Biochemist: The target is a TusA-like sulfurtransferase from Gammaproteobacteria, possibly a single domain of it, and the binder is a nanobody.

Target sequence: MIETLTCDAELDARGLNCPLPLLKAKMELNRLASGAVLKVIATDAGSQRDFSTFARLSGHTLLHETAESGTYTYWLRKA

Starting nanobody: EVQLVESGGGLVQAGGSLRLSCVASGITISDHFLAWYRQPPGNERDWVATIIEGMTFYADSVKGRFTVSRDNAKNTLYLQMNSLEPEDTATYYCWDAENDIWGQGTLVTVSS

In silico complex, binder last:
């Protein structure tokens, strides 16, 4: 069963450019317990590649992502 | 308890190179987000470079000229600055995002 749309914390990173969305997401994930889910909202198109790579390298799980009208949303589960 | 100490700044001719160091104490840099910022004279601090989980990020103005790296054994963040230009003149700071702690800065002056 895939965990979707629920989150334990939300980060609004709209209007921020690289690397600020990723920087702030890492800060929020550091404060969360293992298994908690962070929802990140961004508008920087480059964030899609950044968050995909970050999840792979950090060991956090990118549960879901959406892209709609220049708004990109990511659900990351803290390892 | 957390301290960041920058060094390596100085006067250099355009086209030259400098390597800045940021030595951290009270934290382990591999567990923290550290970044380089700079403040040109009379201006706000601008982001320069960041290293996150082995990924590196650079401001467009320095991409291809600056390289950020770290040595975890020495608890030190580095910024290698090549092909320096007069507009790179600024006080350079390292920043620990989690504690919101800045170093005291190291001045880089690039003469034409």
């Amino acid at each position: 069963m895939i965990e979707t749309l629920t989150c334990d914390a939300e980060l609004d990173a709209r209007g921020l450019n690289c690397p600020l969305p990723l920087l702030k997401a890492k800060m929020e994930l550091n404060r969360l317990a293992s298994g908690a889910v962070l929802k990140v909202i961004a508008t920087d198109a480059g964030s899609q590649r950044d968050f995909s790579t970050f999840a792979r390298l950090s060991g956090h799980t990118l549960l879901h992502e959406t892209a709609e009208s220049g708004t990109y949303t990511y659900w990351l589960r803290k390892a | 308890e957390v301290q960041l100490v920058e060094s390596g700044g100085g006067l250099v001719q355009a086209g030259g190179s400098l390597r800045l160091s940021c030595v951290a104490s009270g934290i382990t840099i591999s567990d923290h987000f550290l970044a380089w910022y700079r403040q040109p004279p009379g201006n706000e601090r601008d982001w320069v470079a960041t290293i996150i989980e082995g990924m590196t990020f650079y401001a467009d103005s320095v991409k291809g000229r600056f390289t950020v790296s770290r040595d975890n054994a020495k608890n030190t963040l580095y910024l290698q600055m090549n092909s320096l230009e007069p507009e790179d003149t600024a006080t350079y700071y390292c920043w620990d995002a989690e504690n919101d702690i800045w170093g005291q800065g190291t001045l880089v002056t690039v003469s034409s």

Where is the site?

Structural biologist: It is mostly helical, taking in target L22, L23, K26, M27, N30, D50, T53, F54, L57 and S58, plus loop residues C18 and P19. Numbering is sequential along each chain, with no antibody scheme. Nothing here is measured; structures and outcomes alike are predicted.

Biochemist: In the binder's CDR1, F33 rests against target L23 and K26. Does F33H reduce predicted binding?

Structural biologist: No, binding is expected to hold. Histidine keeps both contacts, so another flat ring of similar size seems acceptable. The pose shifts, bringing binder I52 against target L23 and binder W95 against target L20, while binder M55 and F57 lose target T53 and P19, respectively. The starting design remains our reference, the best design so far.

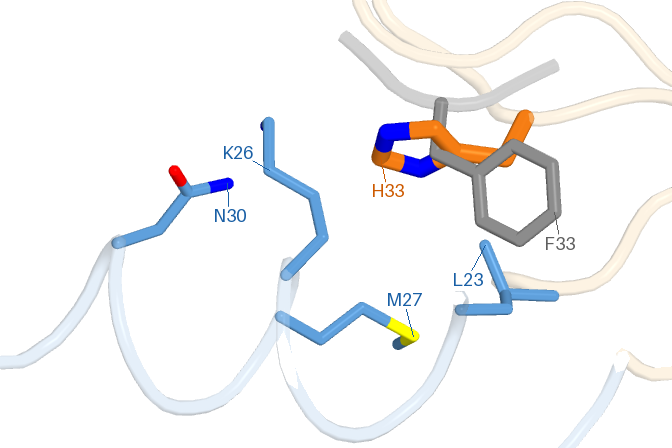
F33H beside target L23, K26, M27 and N30, with the old side chain gray, the new one orange and target residues blue. Only one of the repeated predictions is pictured each time, with dashes for its possible hydrogen bonds; some don't hold up in repeat predictions, and the text doesn't count them.

Biochemist: Binder D100, in CDR3, has no lasting contact with the target. Is D100E favourable or unfavourable?

Structural biologist: Neither; the prediction looks neutral. The pose shifts, but the longer acid also finds no partner, which may be why it matters little. The reference stays.

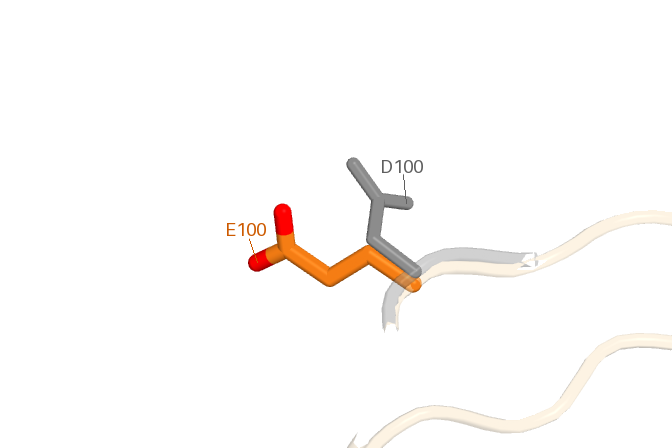
D100E, with the old binder laid onto the new pose and no target residue close enough to draw.

Biochemist: Binder F33 touches target L23 and K26, and E98 in CDR3 hydrogen-bonds to target N30. Do F33W and E98Y together leave binding intact?

Structural biologist: No, they are predicted to impair it. The mutant has no reliable placement on the target, so its contacts cannot be read. The bulkier rings may be hard to accommodate, but neither can be blamed alone.

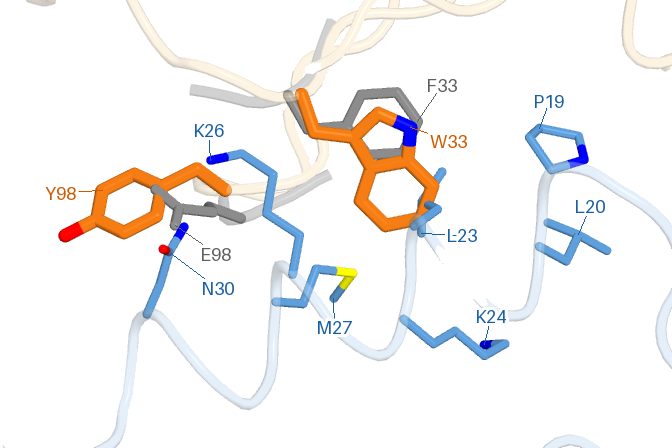
F33W and E98Y laid onto the earlier design's pose, with target P19, L20, L23, K24, K26, M27 and N30.

Biochemist: In CDR2, binder T50 just grazes target P19. Does T50Y reduce binding when paired with E98Y, which again replaces the partner of target N30?

Structural biologist: Yes, computed binding falls, and again the pose is uncertain. Crowding near target P19 or loss of the binder's acid could be responsible; this pair cannot separate them.

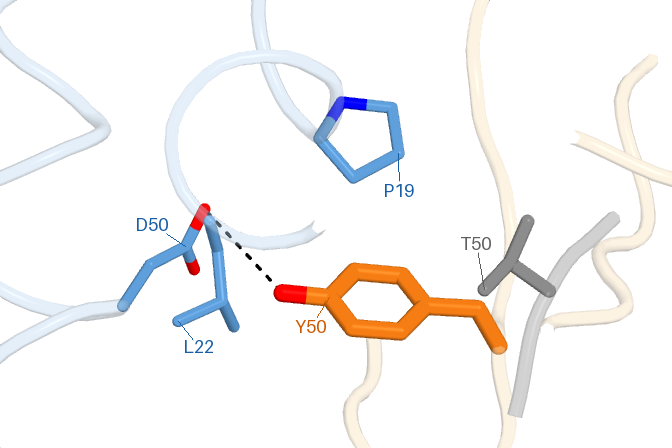
T50Y with target P19, L22 and D50.

Biochemist: Also in CDR2, binder E53 forms a salt bridge with target K26, while binder G54 makes no consistent contact. Is E53L with G54A favourable or unfavourable?

Structural biologist: Favourable, with a large predicted gain. Binder L53 settles against target F54, L57 and S58, and binder A54 brushes target L57. Target K26 now pairs with binder E98. The likely benefit is that a largely hydrophobic patch gets covered while the lysine still has a countercharge. Alanine may also stiffen the loop, so the credit belongs to the pair. This mutant becomes the reference.

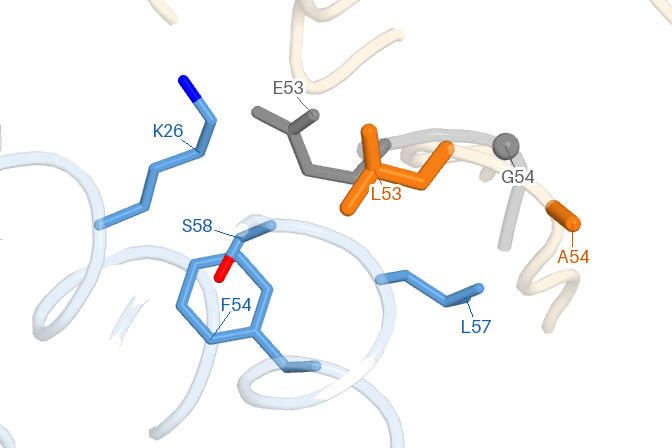
E53L and G54A with target K26, F54, L57 and S58.

Biochemist: Binder F57, in CDR2, lies against target C18, P19, L22 and D50. Does F57H leave binding intact?

Structural biologist: No, modelled binding weakens. Histidine still touches target C18, P19 and D50 and adds a hydrogen bond to that aspartate, but loses target L22. A polar bond that competes with water probably fails to repay the lost hydrophobic contact.

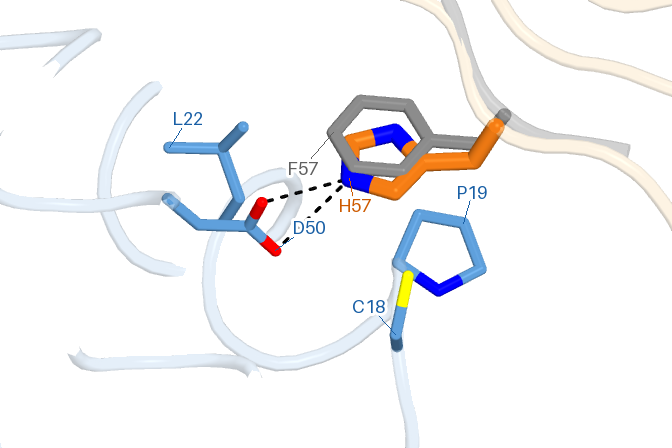
F57H with target C18, P19, L22 and D50.

Biochemist: In this reference, binder F33 sits on target P19 and L23. Binder E98 lies along target K26, forming the salt bridge, and hydrogen-bonds to target N30. Does F33Y with E98D reduce binding?

Structural biologist: Yes, the predicted loss is large, and no trustworthy pose emerges. The added hydroxyl might suit that nonpolar surface poorly, or the shorter acid might fall short of its partners. This mutant alone cannot tell us which.

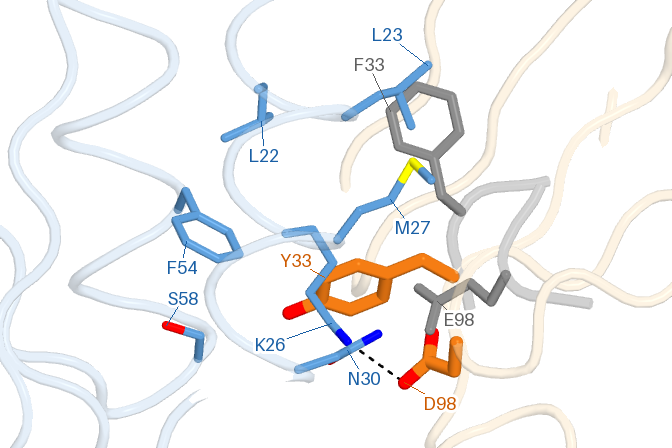
F33Y and E98D with target L22, L23, K26, M27, N30, F54 and S58.

Biochemist: Take binder F33 by itself, still on target P19 and L23. Is F33L favourable or unfavourable?

Structural biologist: Unfavourable, by the prediction. Leucine keeps target L23 but lets go of P19. Being hydrophobic seems insufficient here; a flat ring probably covers this surface better.

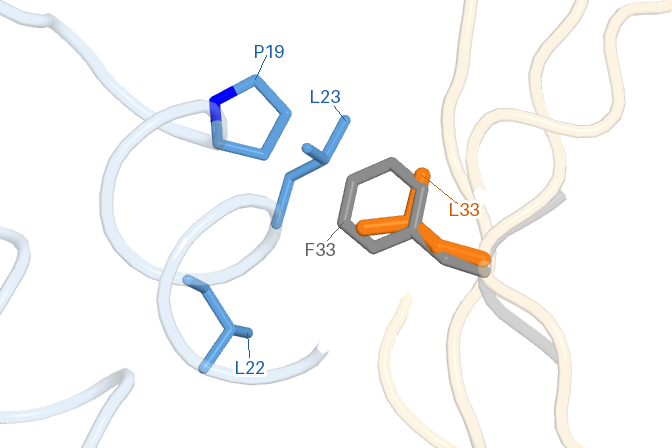
F33L with target P19, L22 and L23.

Biochemist: Binder L53 covers target F54, L57 and S58. Does L53A leave binding intact?

Structural biologist: No, it is expected to impair binding. Alanine reaches only target L57, and binder M55 loses its own contact with that residue. This isolates the leucine side chain, whose bulk appears to fill the patch and support its neighbour.

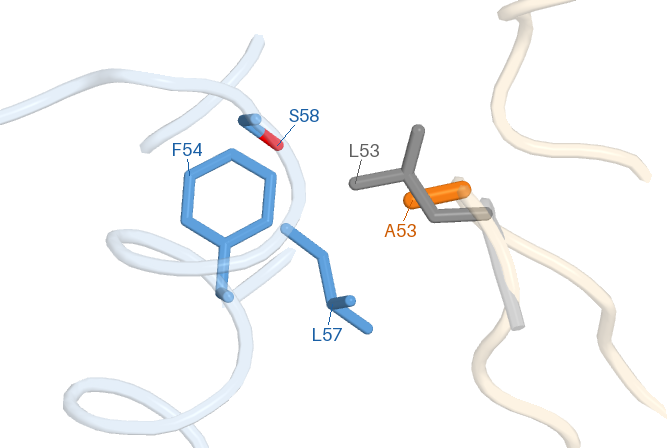
L53A with target F54, L57 and S58.

Biochemist: Binder T50 now sits against target P19. Does T50D reduce binding?

Structural biologist: Yes, predicted binding drops. Aspartate still touches the proline, so the contacts do not explain it. Placing a charge against a nonpolar ring may cost it favourable interactions with water.

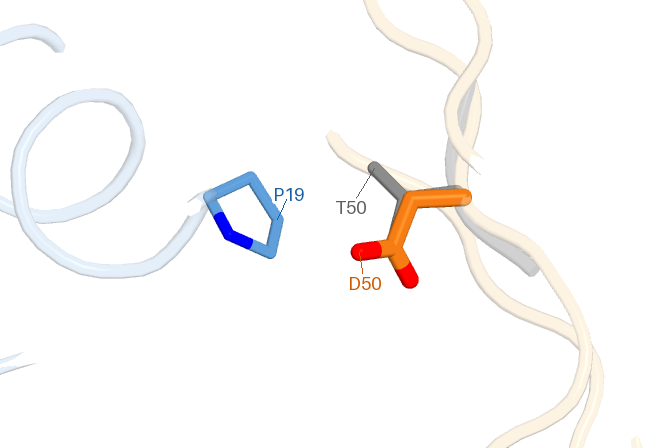
T50D with target P19.

Biochemist: Binder S30, in CDR1, has no regular partner, while binder E98 engages target K26 and N30. Is S30E with E98D favourable or unfavourable?

Structural biologist: Favourable in the prediction, and both enter the reference. Binder D98 keeps the salt bridge and hydrogen bond, though it no longer lies along the lysine, and binder E30 finds no stable contact. A shorter acid may lose less freedom on binding, or the extra charge may act at a distance; the cause is unresolved. It does make F33Y the likelier culprit in the earlier pairing with E98D.

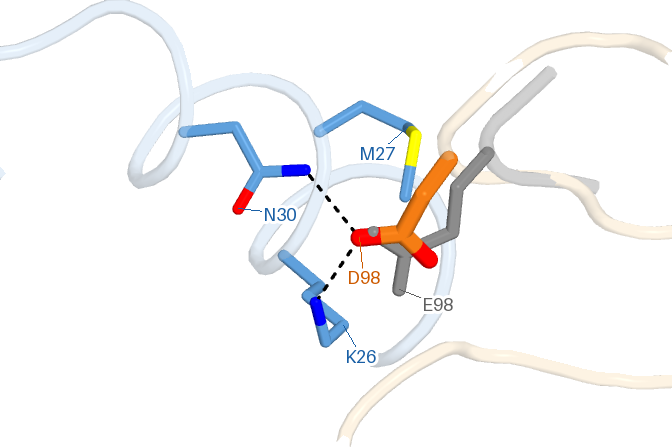
E98D with target K26, M27 and N30.

Biochemist: Binder I52, in CDR2, touches target K26 and F54. Does I52M leave binding intact?

Structural biologist: No, computed binding suffers, even though methionine keeps both contacts and adds target L22. The contacts do not account for that. Perhaps its flexible chain is costly to hold still.

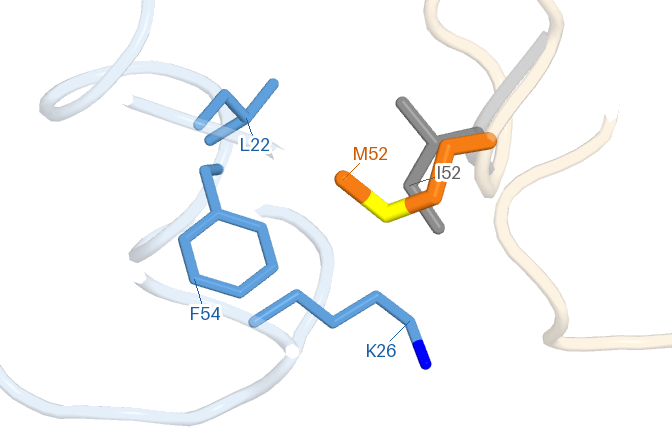
I52M with target L22, K26 and F54.

Biochemist: Return to binder F33, on target P19 and L23. Does F33W alone reduce binding?

Structural biologist: Yes, it is predicted to reduce it sharply, leaving no dependable pose. The double ring is probably too large for a space that accepts phenylalanine and, in the starting design, histidine.

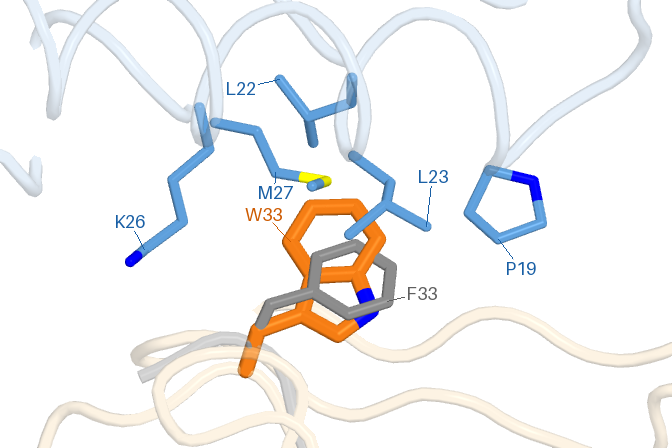
F33W with target P19, L22, L23, K26 and M27.

Biochemist: At binder I52, against target K26 and F54, is I52L favourable or unfavourable?

Structural biologist: Favourable as modelled, and this mutant becomes the reference. Leucine touches target L22, K26 and F54, just as methionine does, so reaching L22 cannot be the whole explanation. Its branched shape may fit more snugly, with less flexibility to give up.

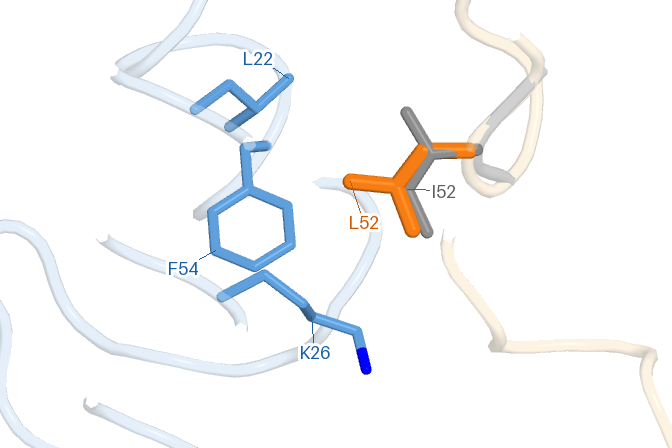
I52L with target L22, K26 and F54.

Biochemist: Binder D31, in CDR1, makes a backbone hydrogen bond to target K26, and binder F57 covers target C18, P19, L22 and D50. Do D31W and F57R leave binding intact?

Structural biologist: No, they severely impair predicted binding. Binder W31 keeps the backbone bond. Binder R57 touches target C18 and forms a salt bridge with target D50, but gives up target P19 and L22 and approaches the like charge of target R49. Lost packing and repulsion point to the arginine, although the tryptophan may contribute.

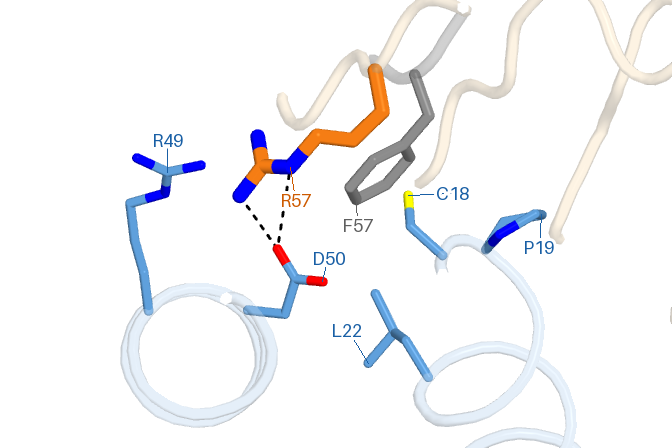
F57R with target C18, P19, L22, R49 and D50.

Biochemist: With binder D31 bonded through its backbone to target K26, does D31Q reduce binding?

Structural biologist: No, predicted binding holds. The bond persists with glutamine, as with tryptophan, presumably because it needs no particular side chain. The reference is unchanged.

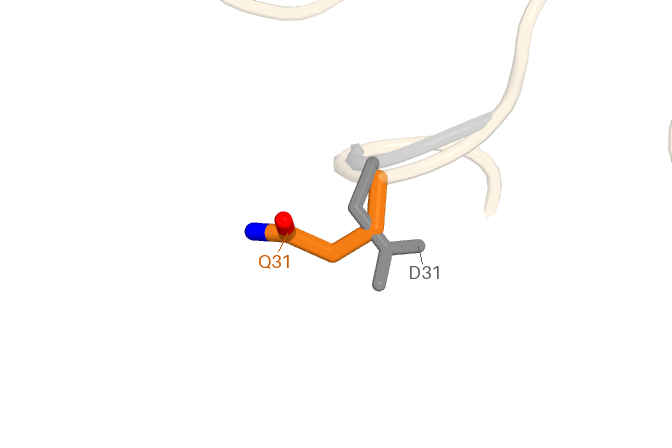
D31Q, with no target residue close enough to draw.

Biochemist: Which design comes out best overall?

Structural biologist: The one carrying S30E, I52L, E53L, G54A and E98D. It is predicted to bind far better than the starting nanobody, and its interface is modelled with confidence.

Final sequence: EVQLVESGGGLVQAGGSLRLSCVASGITIEDHFLAWYRQPPGNERDWVATILLAMTFYADSVKGRFTVSRDNAKNTLYLQMNSLEPEDTATYYCWDADNDIWGQGTLVTVSS

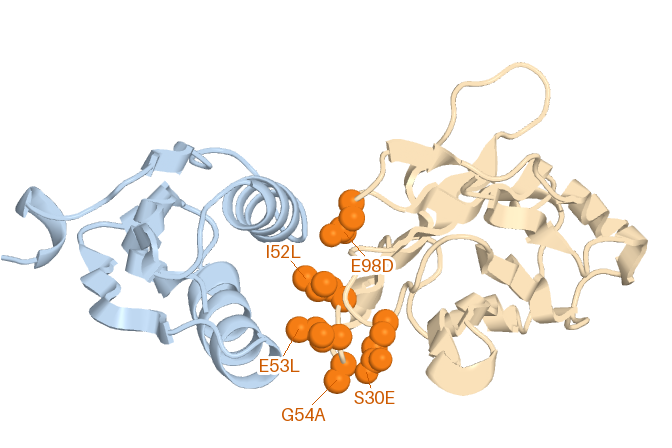
The whole final complex, with the target pale blue, the binder pale orange and side chains that differ from the start as orange spheres.

Biochemist: What does this target want from a binder?

Structural biologist: The predictions favour a well-fitted hydrophobic face centred on CDR2. Leucines at binder positions 52 and 53 meet around target F54, binder M55 stretches from target L22 to L57, and phenylalanine at binder position 57 covers target C18, P19, L22 and D50. Binder position 33 suits a modest ring against target L23. Around these, the binder's framework W47 touches target P19, and its CDR3 residues W95 and A97 touch target L23 and M27, respectively. For polar contacts, the favoured design has an acid at binder position 98 serving target K26 and N30, plus a backbone bond from binder position 31 to the same lysine.

The predictions argue against tryptophan, leucine and probably tyrosine at binder position 33, aspartate at 50, methionine at 52 and trimming 53 to alanine. Tyrosines at 50 and 98 are suspect, though seen only in paired substitutions. At binder position 57, they favour keeping the hydrophobic packing over trading it for a hydrogen bond or salt bridge to target D50.